# Designing a minibinder against a Burkholderiaceae Fis family regulator

The target is a Fis family transcriptional regulator from Burkholderiaceae.

Target sequence: MLLPLPAAAVRNRSLKFHACLETVRRGFGQPQHLVELASLMYITWFLQRAGYGDLPLAQFHEAEQYMELANRRGAEKGTWLLDNEGYPSFECLLTLHDQQLSAAPAHAIVSAEDELMRFIDGDSPSPLPAMPA

Starting binder: DLREYLEGLSPEELEAAAGDDFPLPPEEYSEFMERLAARRREALEEAADADEEELAELEARISARQIKEFLKFYRDQKRKYLRRLRERRRER

Predicted complex (target, then binder):
């Protein structure tokens, strides 16, 4: 499909991810909210690699580091939240994703989701390329 | 705007907006968490001779793998739930 997603689908998807971040910010986070945000982080990377967006690679690595710490904290302590600096980091990704949803054709979004599934089923610990030295 | 709208929602309204929850069997969640802990312990034991820098790098790799393991666990559990739901509808 060369057409973008319908406006209602765009709004519902955007609202869900923004609500996940706000839920975590308020202290009501659960593992599923962090899972959704991690999915968002990697999908935004795949869409940018496909030509949608222009966020520096370092910002993806920064968000991944905050998510790594949040998942470790959750697993060890049962507290599912980001470090304070993680919230603006993920707000940046939410903004990028909203732009991607508006600009990308539906097949690109489906392909990015397929890449996420391949990452989950594969052996690599991260889909992000290494930072240049 | 959207952030201000979301800040005005009750916890129940936020939960609804944050998407569909599905019942996660507590036993499967507990077993998953125990497997994560055991895997971390095993990796650290295998690196018993590591210095501080090597340990920090190992901790980062373990943490990155945990994201992926959570993604996989939740995906698999959601698929199981949806399959059971579809089977119940057909049996009616």

Every structure and every binding outcome described here was computed from modelled complexes of the two proteins; none was measured.

## The first helix, the loop after helix 2, and the start of helix 4

The first mutant was L2I/D20I/A60R. In the starting design, the binder's Leu2, on helix 1, packed against the target's His18. Asp20, in the loop after helix 2, had no lasting contact with the target, and Ala60, early in helix 4, only grazed the target's Glu68.

This mutant was predicted to bind better than the starting design, so all three replacements were carried forward. Ile2 kept His18 and added the target's Leu15, while Ile20 settled against the target's Gln32. Arg60 still did little more than brush Glu68. A likely contributor is the exchange of a charged Asp for a nonpolar Ile that could pack, but the three replacements were never separated. Some contacts went the other way: the binder's Tyr29 and Tyr74 both came off the target's Pro31.

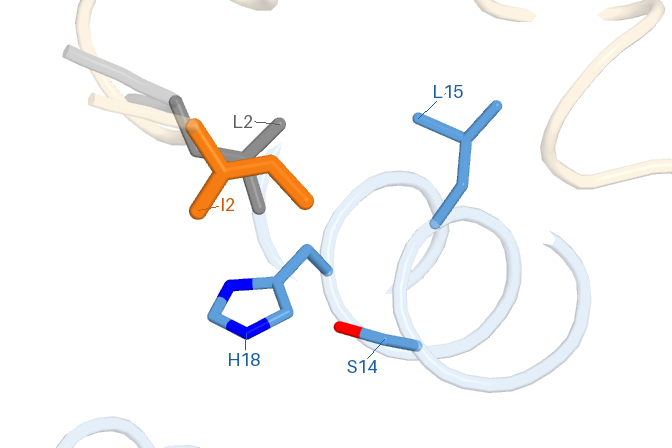
Close-up of L2I, with the old side chain in gray, the new one in orange and the target's Ser14, Leu15 and His18 in blue. These views use one predicted model apiece and draw its polar contacts as dashes; a bond that most other predictions lack is treated as absent in the text.

## Around the target's Arg26 and Glu68

The next mutant, L9N/A18S/S63G, touched three separate places. The binder's Leu9 made a hydrogen bond to the target's Arg26 through its backbone. Ala18, on helix 2, packed on the target's Ala19 and Cys20. Ser63, on helix 4, packed on Glu68 and hydrogen-bonded to that residue's backbone.

The mutant scored below the best design so far, which was kept. Asn9 held the backbone hydrogen bond, and Ser18 even gained one to the target's His33. Gly63, however, was left with only a faint touch on Glu68. Glycine has no side chain to pack or hydrogen-bond with, which may account for part of the drop.

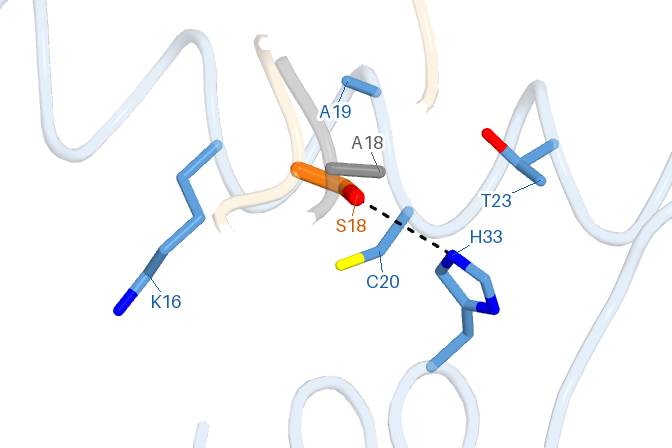
Close-up of A18S beside the target's Lys16, Ala19, Cys20, Thr23 and His33.

Then came A17E/P23Q/Q66N. The binder's Ala17, on helix 2, lightly touched the target's Leu15, Lys16 and Ala19. Pro23, in the loop before helix 3, had no steady partner. Gln66, on helix 4, hydrogen-bonded to the target's Asn71.

These replacements were expected to help, and the mutant became the best design so far. Asn66 gave up Asn71 and instead packed on and hydrogen-bonded to the target's Glu68. Gln23 now packed on Gln32, and Glu17 touched its neighbors as lightly as Ala17 had. The new polar contacts at positions 23 and 66 may have contributed, though no mutant tested either alone. The gain came despite the loss of a salt bridge between the binder's Glu59 and the target's Arg72.

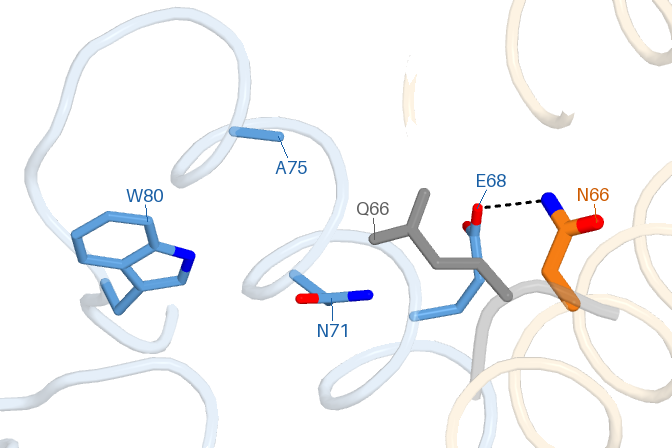
Close-up of Q66N, with the target's Glu68, Asn71, Ala75 and Trp80.

## Helix 4 against Val35, Tyr42 and Ile120

E7S/R40Q/L71W was built on that design. The binder's Glu7, on helix 1, sat near the target's Glu22, a like charge, and hydrogen-bonded to Arg26 through its backbone. Arg40, on helix 3, packed on the target's Arg72 despite the matching charge. Leu71, on helix 4, packed on the target's Val35, Tyr42 and Ile120.

The predicted loss was large, and the best design so far stayed in place. Ser7 kept the backbone hydrogen bond, but Gln40 found no steady contact. Trp71 reached Ser39, Leu116 and Met117 while losing Tyr42. Its bulk may suit a pocket that held Leu less well, although the other two replacements could also be to blame.

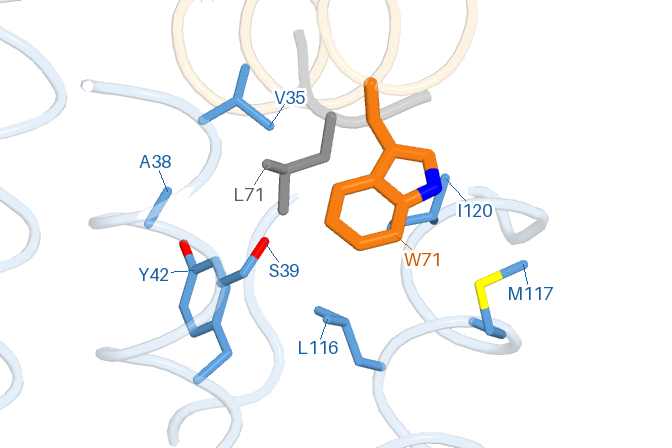
Close-up of L71W, with the target's Val35, Ala38, Ser39, Tyr42, Leu116, Met117 and Ile120.

With E7V/F70M/L71I, Glu7 and Leu71 were replaced again, this time alongside Phe70, a helix 4 residue that packed on the target's Pro31, Leu34, Val35 and Asn71.

This mutant ranked worse, though not by the wide margin of the one before. Val7 only skimmed Glu22 and Arg26, without the backbone hydrogen bond. Met70 kept Val35 and Asn71 but lost Pro31 and Leu34, while Ile71 exchanged Val35 for Ala38. Met lacks the aromatic ring of Phe, which might explain the thinner packing at position 70.

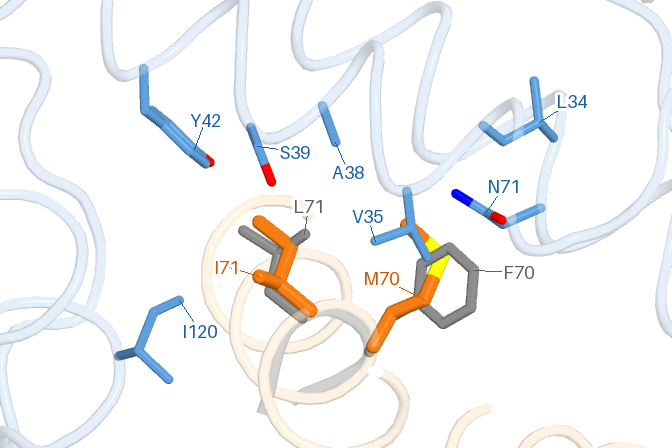
Close-up of L71I and F70M, with the target's Leu34, Val35, Ala38, Ser39, Tyr42, Asn71 and Ile120.

I20V/L24N/I67V changed three nonpolar residues. The binder's Ile20 packed on the target's Gln32, His33 and Glu36. Leu24, in the loop before helix 3, lightly touched Pro31 and Gln32. Ile67, on helix 4, packed on Tyr42, Met67 and Glu68.

Binding was predicted to weaken greatly, so the best design so far was retained. Val67 kept every partner of Ile67, so its contacts offer no explanation. Val20 held only Gln32, as might be expected of a smaller side chain, and Asn24 no longer touched Pro31.

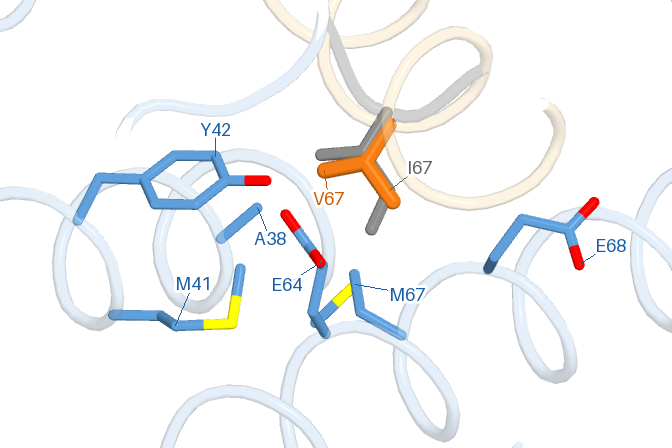
Close-up of I67V, with the target's Ala38, Met41, Tyr42, Glu64, Met67 and Glu68.

In L6P/R65E/L71F, the first replacement fell on helix 1, where the binder's Leu6 packed on the target's His18, Ala19 and Glu22 and made a backbone hydrogen bond to Arg26. Arg65, on helix 4, skimmed the target's Pro125. Leu71 had the same partners as before.

The mutant landed far below the best design so far, and the binder shifted in its modelled position on the target. Pro6 and Glu65 had no lasting contacts, and Ile2 came away from Leu15 and His18. Phe71 still packed well, on Val35, Ala38, Ser39, Leu116 and Ile120. Proline tends to disrupt helices, a plausible source of the trouble on helix 1.

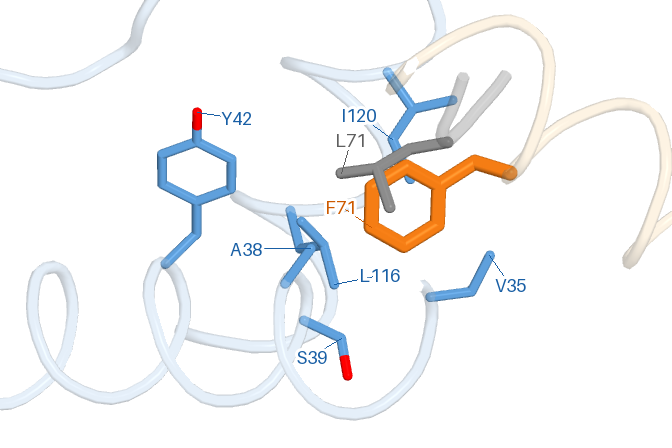
Close-up of L71F, with the target's Val35, Ala38, Ser39, Tyr42, Leu116 and Ile120.

## Helix 3 beside Arg72, Ala75 and Trp80

E7K/M33L/R79Q put a positive charge at position 7, near the target's Glu22. It also replaced Met33, a helix 3 residue packed on the target's Asn71 and Ala75, and Arg79, which lightly touched Met117 from helix 4.

The prediction was much worse than for the best design so far. Lys7 kept the backbone hydrogen bond to Arg26 but formed no lasting contact with Glu22, despite the opposite charge. Leu33 kept Ala75 and exchanged Asn71 for Trp80, and Gln79 touched nothing steadily. The binder's Tyr29 also lost its hydrogen bond to Asn71. These changes look too modest to explain so large a fall.

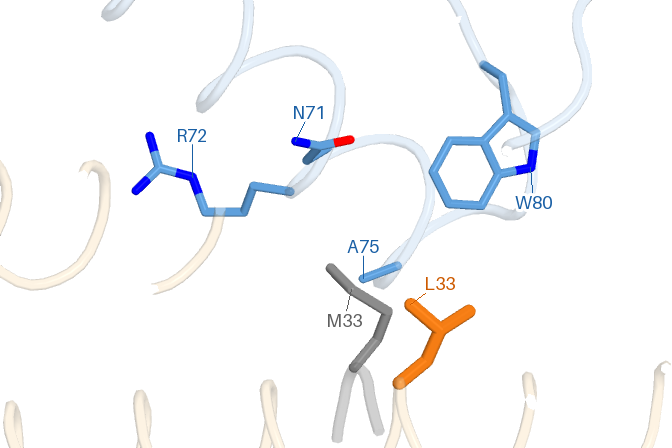
Close-up of M33L, with the target's Asn71, Arg72, Ala75 and Trp80.

I20F/Y29F/F70A returned to the loop at Ile20 and to Phe70. Its third site was Tyr29, on helix 3, which packed on the target's Pro31, Ala75 and Trp80 and hydrogen-bonded to Asn71 and Trp80.

The mutant was expected to hurt binding, and the best design so far remained unchanged. Phe20 kept all of Ile20's partners and added Cys20. Ala70 was reduced to light touches on Val35 and Asn71, and Phe29 lost both hydrogen bonds along with Ala75. Phe lacks the hydroxyl group of Tyr, which fits the missing hydrogen bonds.

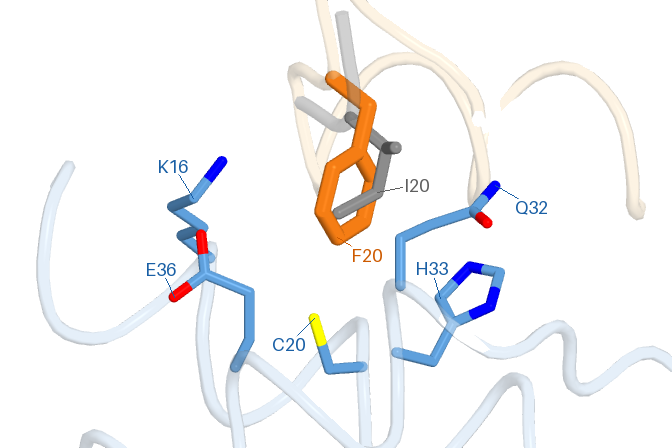
Close-up of I20F, with the target's Lys16, Cys20, Gln32, His33 and Glu36.

R40E/A64P/R65K reversed the charge at position 40, opposite the target's Arg72. Ala64, on helix 4, packed on the target's Ser126, and Arg65 again sat at the edge of Pro125.

This one ranked far worse. Glu40 barely met Arg72, even with its opposite charge. Pro64 packed on the target's Glu64 and Pro125, while Lys65 only brushed Glu68. A proline within helix 4 could have disturbed the helix, but the mutant does not separate that effect from the loss of Arg40.

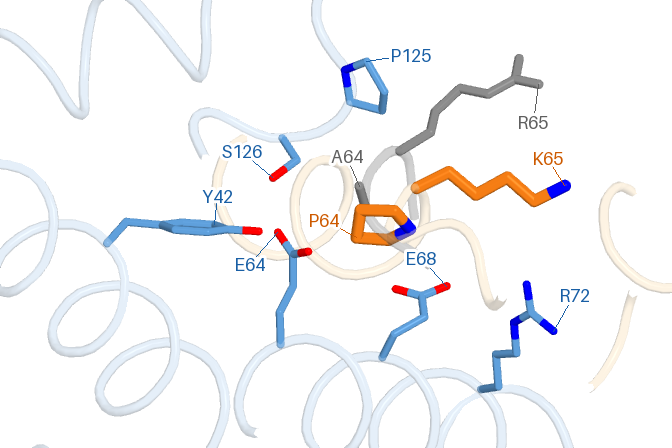
Close-up of A64P and R65K, with the target's Tyr42, Glu64, Glu68, Arg72, Pro125 and Ser126.

## The middle of helix 4

L24I/R40Y/L71A combined three positions already met: Leu24 in the loop, Arg40 on Arg72, and Leu71 against Val35, Tyr42 and Ile120.

Predicted binding dropped sharply, and the best design so far was kept. Ile24 had no steady contact, and Tyr40 left Arg72 for a faint touch on the target's Glu76. Ala71 packed only on Ile120, which is consistent with its much smaller side chain.

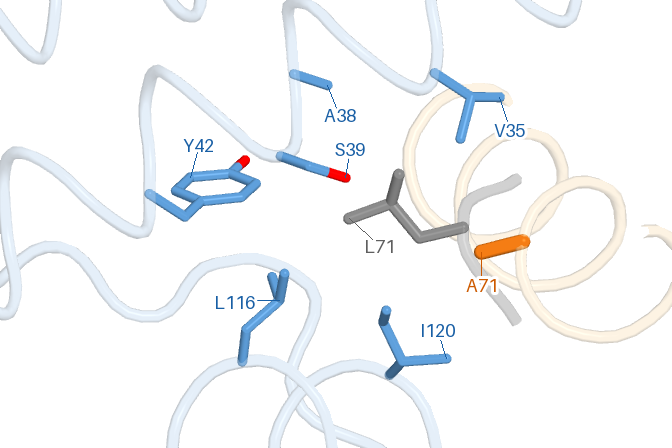
Close-up of L71A, with the target's Val35, Ala38, Ser39, Tyr42, Leu116 and Ile120.

E7S/I67K/K68D placed a positive charge where Ile67 had packed on Tyr42, Met67 and Glu68. It also reversed the charge of Lys68, which packed on the target's Phe119 and Ile120 and hydrogen-bonded to the backbone of Gly122 and Ser124. Glu7 was replaced by Ser once more.

This mutant scored far below the best design so far. The model did not settle on a trustworthy arrangement of the two proteins, so no new contacts can be described. Putting a charge in place of nonpolar Ile67 may be costly, but the loss of Lys68 is an equally reasonable suspect.

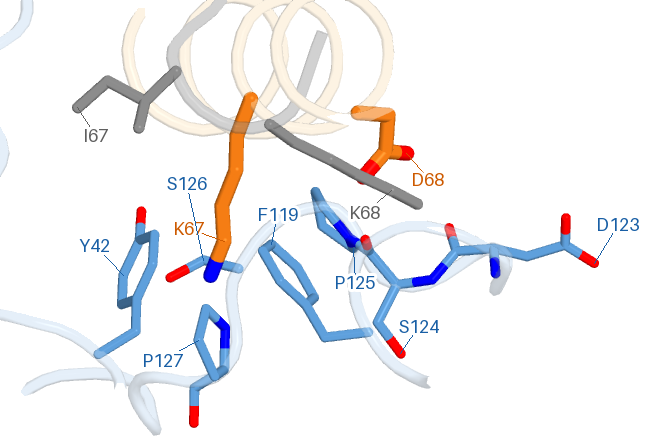
I67K and K68D laid onto the earlier design's pose, with the target's Tyr42, Phe119, Asp123, Ser124, Pro125, Ser126 and Pro127.

## The loop at Gln32 and the helix 4 edge at Glu68

I20H/R40W/R60Y brought an aromatic or ring-bearing side chain to each position. Ile20 packed on the target's Gln32, His33 and Glu36, Arg40 on Arg72, and Arg60 on Gln65.

Binding was again predicted to be much weaker. His20 kept Gln32 alone, and Trp40 still packed on Arg72. Tyr60 spread into weak touches, among them Glu64 and Ser126. His is more polar than Ile, which may suit this packing site less well.

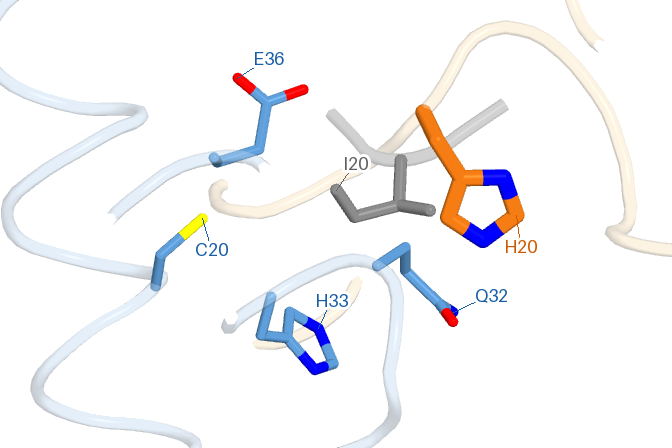
Close-up of I20H, with the target's Cys20, Gln32, His33 and Glu36.

R40D/S63Q/N66H paired another acidic residue at position 40 with two changes on helix 4. There, both Ser63 and Asn66 packed on the target's Glu68, and Asn66 also hydrogen-bonded to it.

The outcome was far worse, leaving the best design so far in place. Gln63 still packed on Glu68, but Asp40 and His66 had no lasting partners. Losing Asn66's hydrogen bond is one likely cost. Tyr29 also lost its hydrogen bonds to Asn71 and Trp80.

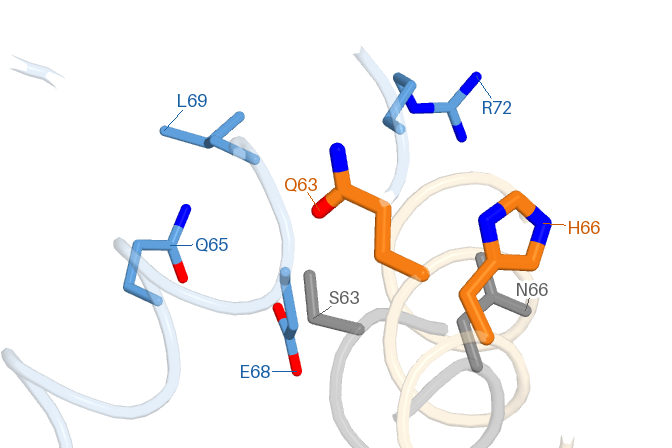
Close-up of S63Q and N66H, with the target's Gln65, Glu68, Leu69 and Arg72.

## Leu14, Phe70 and Arg75

In L14N/L24M/F70W, the binder's Leu14, on helix 2, had packed on the target's Ala19, Glu22, Thr23 and Arg26. Leu24 had its usual light touches, and Phe70 packed on Pro31, Leu34, Val35 and Asn71.

The mutant was predicted to bind much less well. Asn14 hydrogen-bonded to Thr23 and to the backbone of Ala19, but packed only on Glu22. Met24 merely grazed Pro31 and Val35. Trp70 reached Trp80 but lost Pro31. Polar Asn may be a poor substitute for Leu's nonpolar packing, even with new hydrogen bonds.

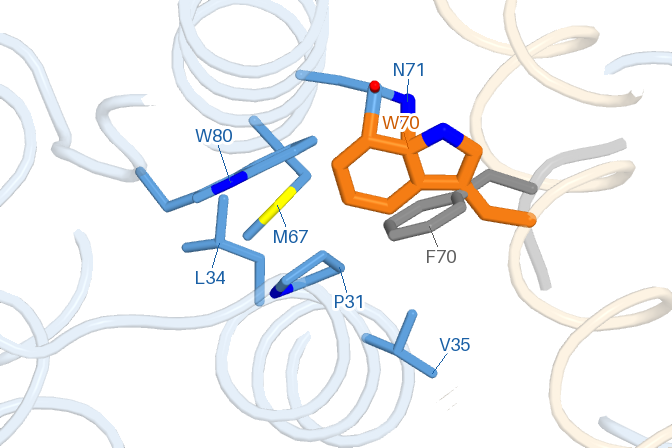
Close-up of F70W, with the target's Pro31, Leu34, Val35, Met67, Asn71 and Trp80.

R40W/R75Y/R79I removed three positive charges. Arg40 packed on Arg72, Arg75 packed on Met117 and formed a salt bridge with Asp121, and Arg79 touched Met117 lightly.

It, too, ranked far worse than the best design so far. Trp40 scarcely met Arg72, and Ile79 had no steady contact. Tyr75 packed on Val35, Met117 and Ile120 and hydrogen-bonded to Ser39, but it carries no charge to pair with Asp121. The binder's Lys72 formed a salt bridge there instead, so the lost charge pair is at best a partial explanation.

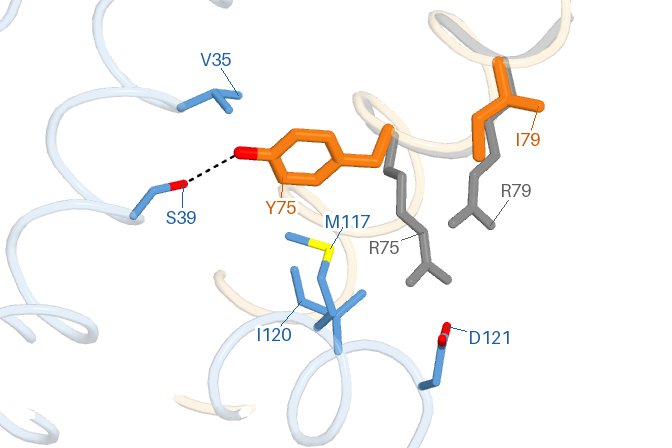
Close-up of R75Y and R79I, with the target's Val35, Ser39, Met117, Ile120 and Asp121.

## The best design overall

The best design overall was the A17E/P23Q/Q66N mutant, which also carried L2I/D20I/A60R. It was predicted to bind far better than the starting design, with a confidently modelled interface.

Final sequence: DIREYLEGLSPEELEAEAGIDFQLPPEEYSEFMERLAARRREALEEAADADEEELAELERRISARNIKEFLKFYRDQKRKYLRRLRERRRER

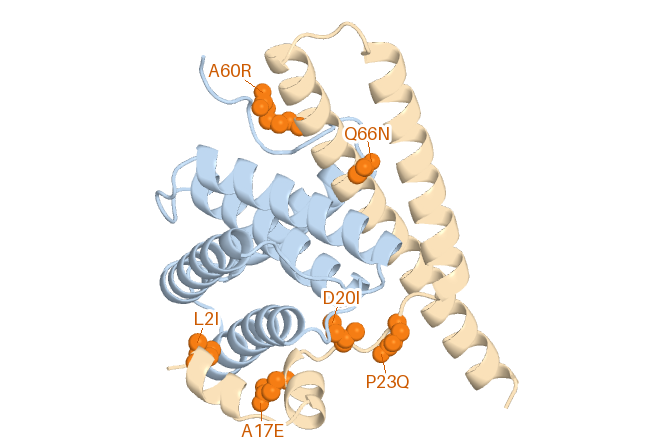
The whole final complex, with the target in pale blue, the binder in pale orange and the side chains that differ from the start as orange spheres.

## What this target wants from a binder

The predictions favor a nonpolar core on helix 4. Leu71 faces Val35, Tyr42 and Ile120, and every mutant replacing it, whether with Trp, Phe, Ile or Ala, ranked worse. Phe70 followed the same pattern with Met, Ala and Trp. Ile67 belongs to this core too, and neither Val nor Lys appeared in a better mutant. Because all these replacements came with others, the safest reading is to keep the three residues, not that each one is proven essential.

Around that core, the predictions favor polar and charged partners: Asn66 for Glu68, Lys68 for the backbone of Gly122 and Ser124, and Arg75 for Asp121. Tyr29 appears useful for both its ring and its hydrogen bonds. On the first two helices, nonpolar Ile2, Leu6 and Leu14 suit the surface around Leu15, His18 and Ala19. In the loop, Ile20 packs on Gln32, His33 and Glu36; Val, Phe and His there all came in worse mutants.

Two positions defy simple charge rules. Glu7 sits near Glu22 and Arg40 near Arg72, yet every mutant that changed either one ranked worse, including those that introduced an opposite charge. The contacts do not fully explain why, and other replacements were always present.

The predictions therefore advise against proline within helices 1 and 4, polar or charged substitutes in the nonpolar core, and charge swaps at positions 7 and 40 made on the strength of the nearest target residue alone.